Side-chain changes in a nanobody modelled against a peptidoglycan-binding domain

The target was a peptidoglycan-binding domain-containing protein from Alphaproteobacteria, and the sequence used may represent one domain of it. The site was a mostly helical surface combining charged and nonpolar side chains. All structures and binding effects described here were computed, and none was measured.

Target sequence: MDAVAGGRLGPGESGRLVEDLQADLAAFGYGLRVHGRYDDETRAVVGAFQRHWRQARVDGIADLETRGRLARLLRERV

Starting nanobody (VHH) sequence: QVQLVESGGGLVQAGGSLRLSCTASGYTFSIYRMAWYRQAPGKERELVAAIRDYRAIYYADSVKGRFTISRDNTKNTVSLQMDSLKPEDTAVYYCNAEVLGEDGNYLEEFWGQGTQVTVSS

Modelled complex:
């Protein structure tokens, strides 16, 4: 099951958008596999990111705000 | 808000070429990802090609070597050059953009209205 663009990525989804998220989290410094499946490891890493960078809601779901914060932080390091 | 303006669709014979273009316009924004999706009748919408902020480019296996995505950041335009077209490429093609909002705290997603590509045999 591939993720379709619709803003949020979460458990059970798979595909290129999930792979891109994992690659971005890895580039930011988290240890996780980049394989395109939103598994428990991915949820845990997203939660860890949220705990540090989007504390309003820590649910392990890569919504548009979570993905936006990650994208912004990566851009600022470049 | 951001508007996506698509062009370039049409009818073409198998083996022919088309170039799709999509320009993002609106107030101040920063584009994170631009992509082309397509949807044929009775099928799920599928990602065809994408280009990200870090210049990472993706192609679906079914179009590799035939389609080329390119981005002109000075005009906020993404193009999809489609060569060696097959009847199986017939679909409505949608431009998709993910954009960092002005305050930079979230992504916003925008879609074009779609443009028909028809490849006759």
């Amino acid at each position: 099951m591939d993720a379709v663009a619709g803003g949020r990525l979460g458990p059970g989804e798979s595909g290129r958008l999930v792979e891109d998220l994992q690659a971005d989290l890895a580039a930011f410094g988290y240890g996780l596999r980049v394989h395109g499946r939103y598994d428990d490891e991915t949820r845990a890493v997203v939660g860890a990111f949220q705990r540090h960078w989007r504390q309003a809601r820590v649910d392990g779901i890569a919504d548009l705000e979570t993905r936006g914060r990650l994208a912004r932080l990566l851009r600022e390091r470049v | 808000q951001v508007q996506l303006v698509e062009s370039g669709g049409g009818l073409v014979q198998a083996g022919g070429s088309l170039r799709l273009s999509c320009t993002a316009s609106g107030y101040t924004f920063s584009i994170y990802r631009m992509a082309w999706y397509r949807q044929a009748p009775g099928k799920e919408r599928e990602l065809v090609a994408a280009i990200r902020d870090y210049r990472a480019i993706y192609y679906a296996d079914s179009v590799k070597g035939r389609f080329t995505i390119s981005r002109d950041n000075t005009k906020n335009t993404v193009s999809l050059q489609m060569d060696s077209l097959k009847p199986e490429d017939t679909a409505v093609y949608y431009c998709n953009a993910e954009v960092l909002g002005e305050d930079g705290n979230y992504l916003e997603e925008f879609w074009g209205q779609g443009t028909q590509v028809t490849v006759s045999s």

Residues are numbered sequentially along each chain, not by an antibody scheme. Changes always refer to the binder, and target residues are identified as such. Each mutant was built on and compared with the parent, meaning the best design up to that point. The initial parent was the starting nanobody, which had no reliably modelled position on the target.

Mutant 1. Binding of the target after R52N/Y106F was predicted to deteriorate. The changes replaced a long, positive side chain in CDR2 with a short, neutral amide and removed an aromatic hydroxyl in CDR3. Neither parent nor mutant docked convincingly, so no particular contact could account for the result. The parent was retained.

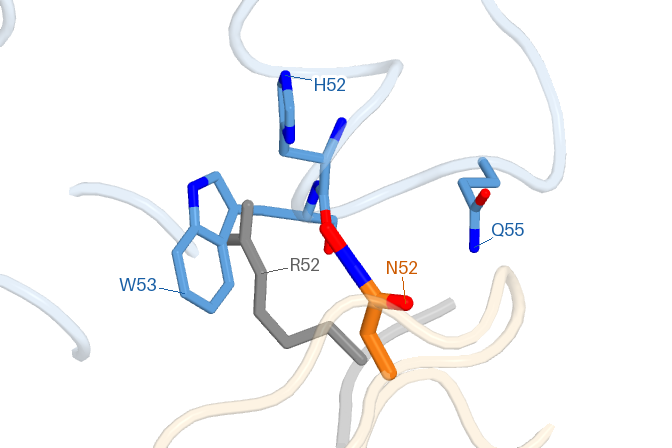
R52N near target H52, W53 and Q55, with the old binder overlaid on the new pose, the old side chain in gray, the new one in orange and target residues in blue. Each close-up shows one of several predicted models, with close polar atoms joined by dashes; a bond that most other predictions lack is treated as absent in the text.

Mutant 2. The Y32L/E109D variant was assessed, and the predicted effect was detrimental. Position 32 in CDR1 lost its ring and hydrogen-bonding hydroxyl, while position 109 in CDR3 kept its negative charge on a shorter side chain. The binding geometry remained uncertain, and the effects of the two changes could not be separated.

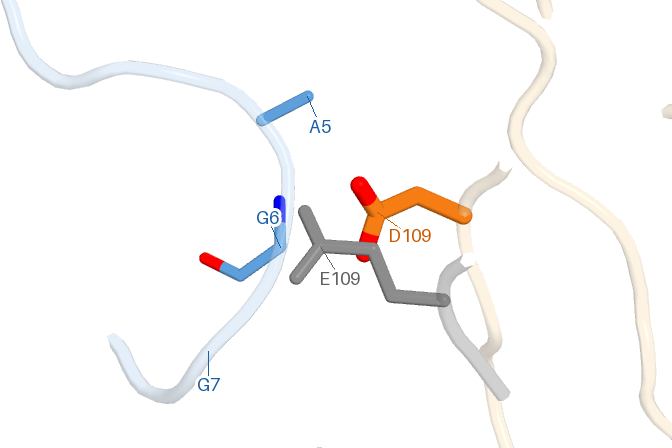
E109D beside target A5, G6 and G7.

Mutant 3. With D53K/L100I, predicted binding came out weaker than for the parent. D53K reversed a charge in CDR2, and L100I moved a hydrophobic branch closer to the CDR3 backbone. Without a dependable model of either complex, the loss could not be assigned to charge or to shape.

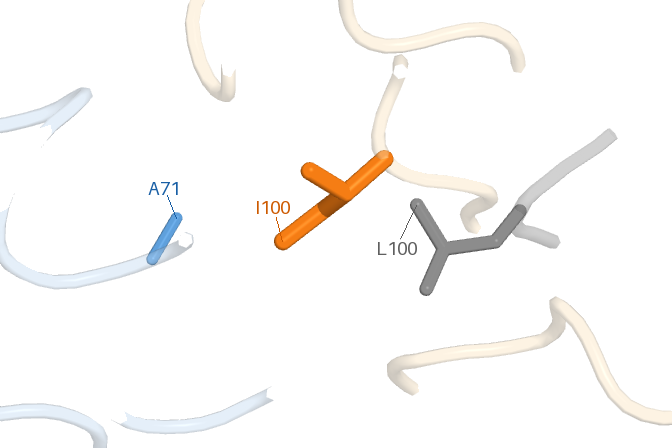
L100I near target A71, with the old binder overlaid on the new pose.

Mutant 4. Modelled binding deteriorated after A56Y. A methyl group in CDR2 became a large aromatic side chain. The position may have had little room for added bulk, although no trustworthy placement was available to show a clash.

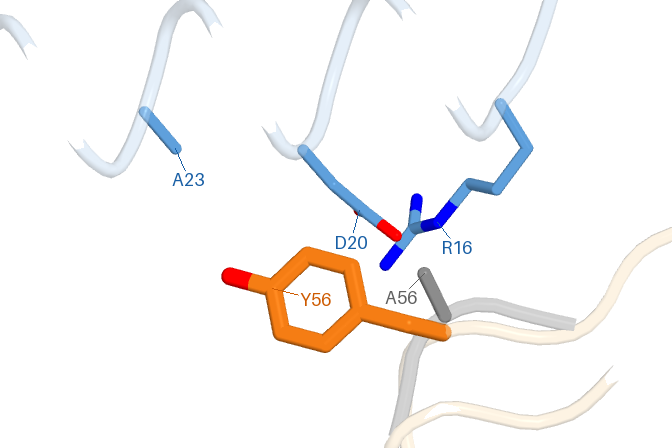
A56Y near target R16, D20 and A23, with the old binder overlaid on the new pose.

Mutant 5. The computed verdict on Y54K/N105D was detrimental. A CDR2 aromatic gave way to a flexible, positive side chain, and a CDR3 amide to an acid of similar size. New charges generally need partners or continued exposure to water, but the models were too uncertain to show whether these had either.

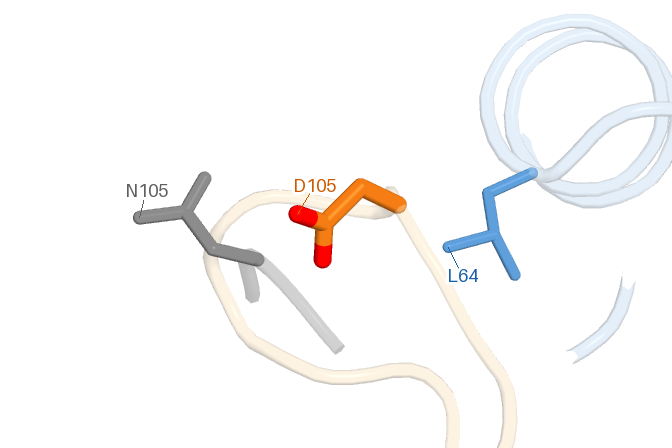
N105D near target L64, with the old binder overlaid on the new pose.

Mutant 6. With Y58D/L107P, binding was predicted to be weaker than for the parent. Y58D exchanged a broad CDR2 ring for a small acid, and L107P removed both a leucine side chain and a backbone hydrogen-bond donor from CDR3. Either could have mattered, as the interface was still undefined.

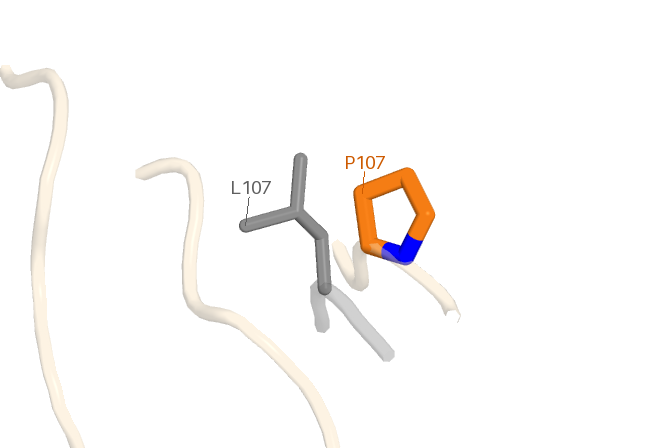
L107P, with the old binder overlaid on the new pose and no target residue close enough to be drawn.

Mutant 7. Predicted binding deteriorated after L100N/L107H. Both CDR3 leucines became more polar, reducing the greasy surface the loop could offer. This may have been the cost, but there were no reliable contacts to compare.

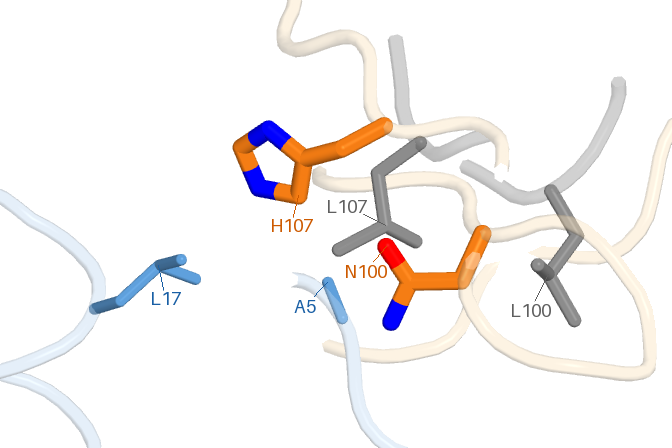
L100N/L107H near target A5 and L17, with the old binder overlaid on the new pose.

Mutant 8. The N105E variant was judged detrimental in the prediction. The change lengthened this CDR3 side chain, added a negative charge and removed its hydrogen-bond donor. Together with mutant 5, it suggested that an acid suited the position poorly, though no settled pose showed why. The starting nanobody remained the parent.

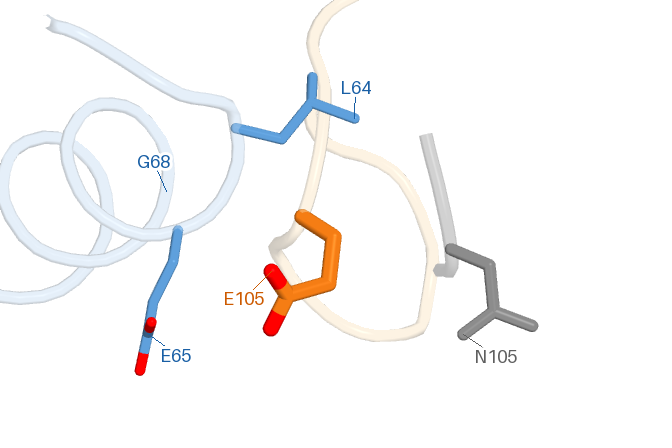
N105E near target L64, E65 and G68, with the old binder overlaid on the new pose.

Mutant 9. With I57P, predicted binding came out much stronger than for the parent. The binder now took a well-defined position on the target, yet P57 in CDR2 only grazed target R16, so direct contact did not explain the gain. Proline restricts the backbone and may have held CDR2 in a shape that presented its neighbours to the target. I57P was carried forward.

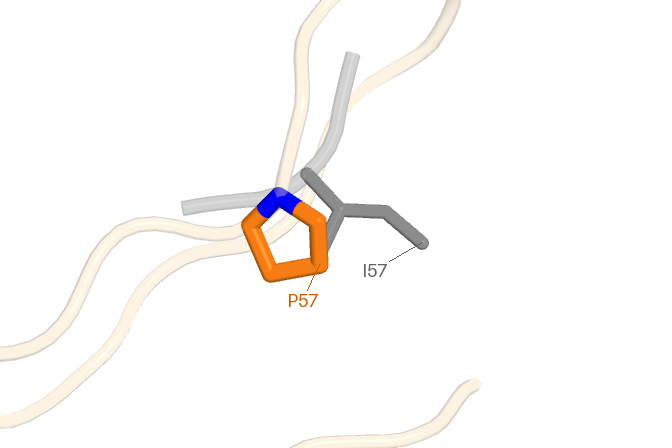
I57P, with no target residue close enough to be drawn.

Mutant 10. Binding after E98Q was predicted to deteriorate. In the parent, E98 of CDR3 formed a salt bridge with target R67, whereas Q98 only brushed target G6 and R67. Because glutamine is nearly the same size as glutamate, the loss probably reflected the missing charge. E98 was kept.

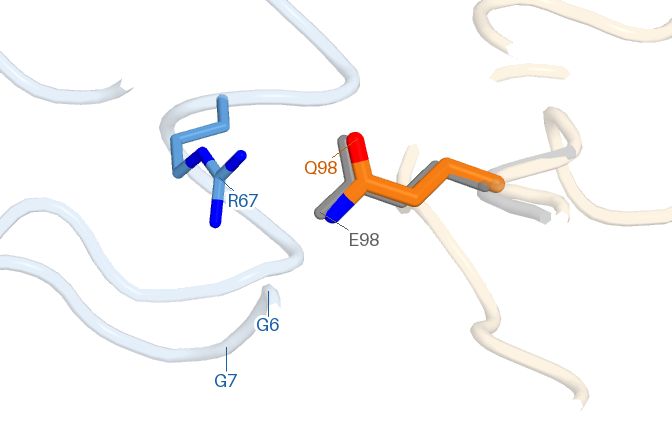
E98Q with target G6, G7 and R67.

Mutant 11. The computed effect of R52Y was detrimental. R52 in CDR2 had formed a salt bridge with target D24. Y52 instead hydrogen-bonded to target R16 and D20 and lay against D20, while binder R55 picked up a salt bridge to target D24. These replacements evidently did not compensate, suggesting that this acidic stretch of helix was better served by arginine at position 52. The parent was unchanged.

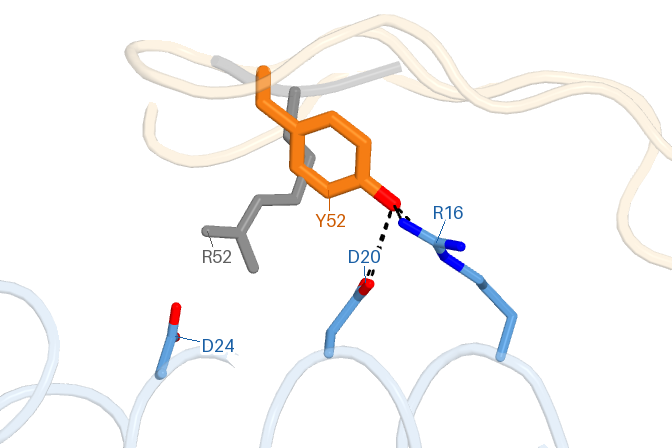
R52Y with target R16, D20 and D24.

Mutant 12. With E109Q, modelled binding came out stronger than for the parent. E109 in CDR3 had made only marginal contact with target A5, G6 and G7, which offer no countercharge. Q109 hydrogen-bonded to the backbone of target V4, and binder E102 gained a backbone hydrogen bond to target R72. A neutral side chain was probably easier than an acid to accommodate against this uncharged patch. The mutant, now I57P/E109Q, became the parent.

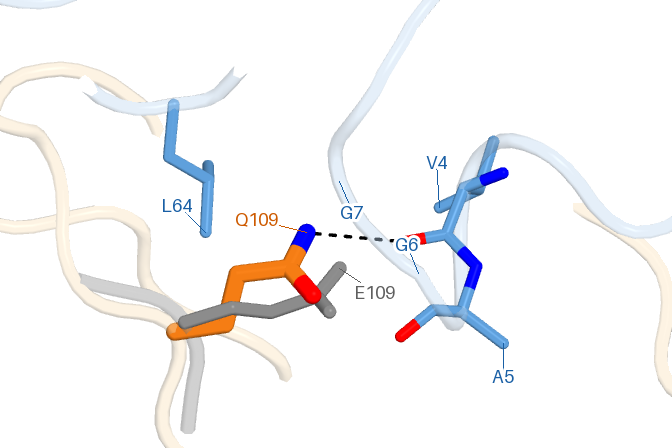
E109Q with target V4, A5, G6, G7 and L64.

Mutant 13. Predicted binding deteriorated after P57E/Y58W. In CDR2, the light touch of P57 on target R16 gave way to a glutamate with no persistent target contact, while W58 rested against R16 as Y58 had. The backbone hydrogen bond from binder E102 to target R72 disappeared. Losing the proline's restraint was a plausible cause, given mutant 9, but a penalty from the larger ring could not be excluded. Neither change was kept.

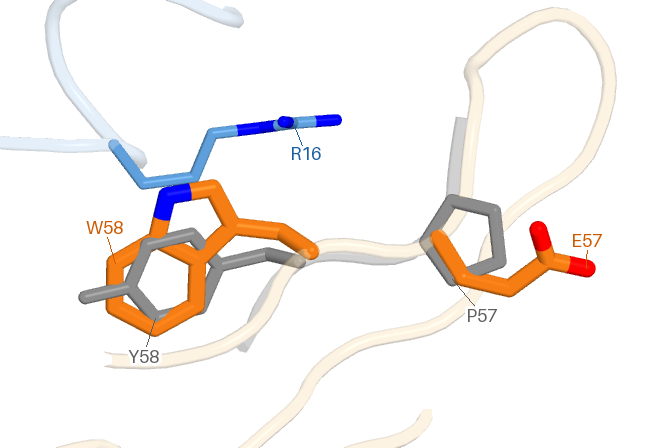
P57E/Y58W with target R16.

Mutant 14. The predicted verdict on Y106H/Q109L was beneficial. In CDR3, H106 lay against target E65, as Y106 had, and L109 exchanged the glutamine's hydrogen bond to target V4 for packing against target G6 and L64. The gain came despite the loss of the binder E102 hydrogen bond to target R72 and a close approach of like charges between binder R33 and target R67. Leucine's fit to a nonpolar patch offered a likely explanation, although the changes were not tested separately. Both were carried forward.

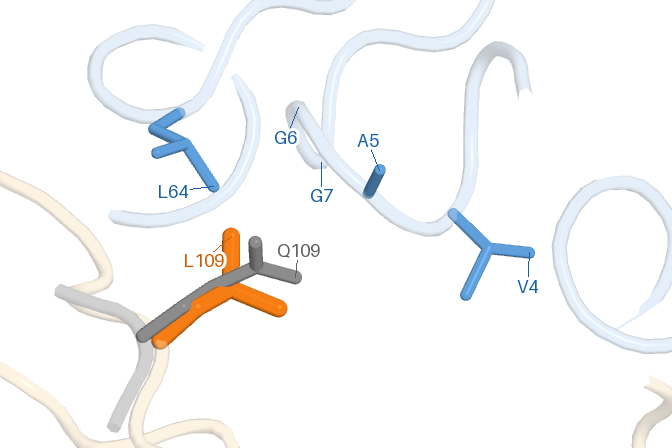
Q109L with target V4, A5, G6, G7 and L64.

Mutant 15. With H106A, predicted binding came out about equal to that of the parent. A106 still sat against target E65, implying that this contact did not need a ring. The histidine itself had therefore probably added little in mutant 14, though removal of the tyrosine could still have helped. The parent, with H106, was retained.

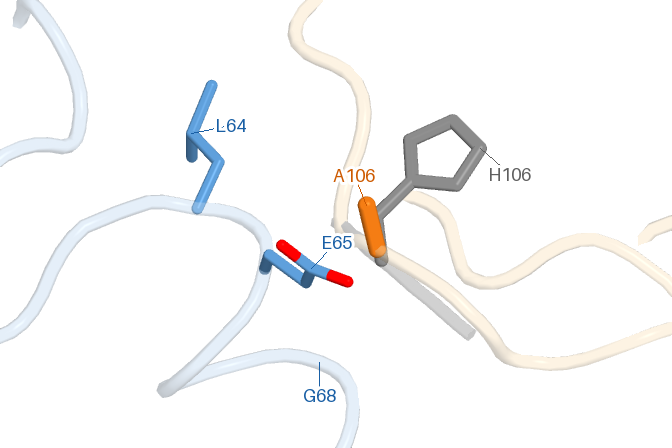
H106A with target L64, E65 and G68.

Mutant 16. Binding after D53Q/R55K was predicted to deteriorate sharply. In CDR2, D53 had only skimmed target R75, but R55 had formed salt bridges with target E19 and D20 and packed against target A23, despite lying near the positive target R16. Neither Q53 nor K55 held a lasting contact. Binder A56 and G104 lost their backbone hydrogen bonds to target R16 and R72, respectively, while binder L47 and Y54 came to rest on target R16 and V78, suggesting a shifted interface. Lysine keeps the charge but lacks arginine's broad, flat hydrogen-bonding group, which made R55K the likelier cause, though it was not isolated. Both changes were discarded.

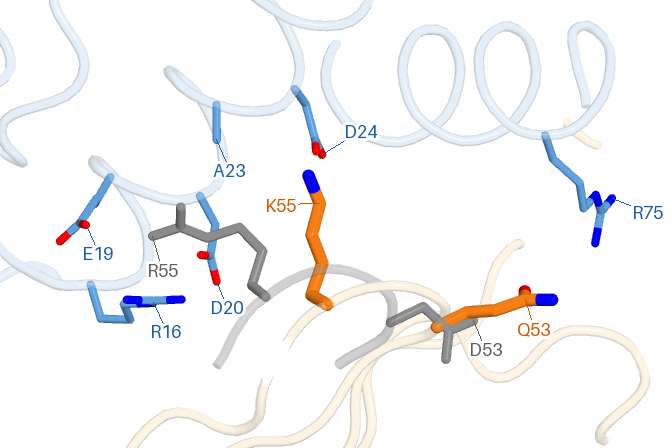
D53Q/R55K with target R16, E19, D20, A23, D24 and R75.

The best design overall was mutant 14, which differed from the start by I57P/Y106H/E109L. Its predicted binding was far better than that of the starting nanobody, and its interface was modelled with confidence.

Final sequence: QVQLVESGGGLVQAGGSLRLSCTASGYTFSIYRMAWYRQAPGKERELVAAIRDYRAPYYADSVKGRFTISRDNTKNTVSLQMDSLKPEDTAVYYCNAEVLGEDGNHLELFWGQGTQVTVSS

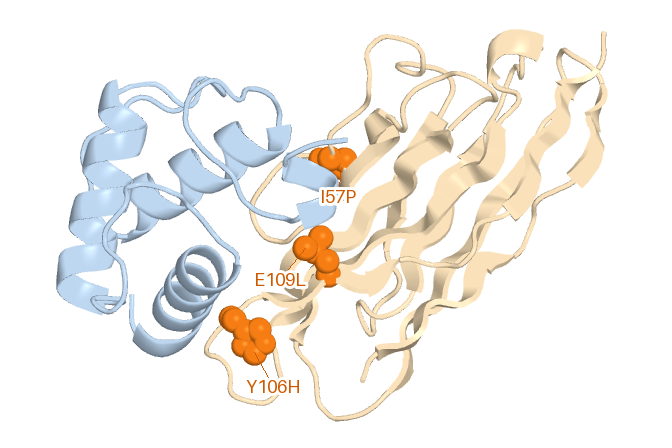
The final complex, with the target in pale blue, the binder in pale orange and the side chains that differ from the start as orange spheres.

Taken together, the predictions favored arginines at binder positions 52 and 55, facing the acidic target E19, D20 and D24, and an acid at 98, paired with target R67. Proline at 57 gave the large gain, probably by shaping CDR2. Nearby, binder A56 made a backbone hydrogen bond to target R16, and Y58 packed against the same residue. In CDR1, S30 and Y32 hydrogen-bonded to target R75 and D24, respectively.

On the neighbouring surface, the predictions favored nonpolar CDR3 side chains. Binder L100 covered target G68 and R72, L107 lay on target L64, R67 and G68 with a main-chain hydrogen bond to L64, and L109 met target G6 and L64. Framework Y37 and W111 extended this packing to target V4. Target R72 was held by hydrogen bonds from binder N105 and the backbone of D103 and G104, while position 106 tolerated alanine as well as histidine.

The single changes argued against a bulky aromatic at 56, an acid at 105 or 109, and loss of the charge at 52 or 98. The paired changes, less conclusively, argued against lysine at 55, polar replacements for the leucines at 100 and 107, and giving up the proline at 57.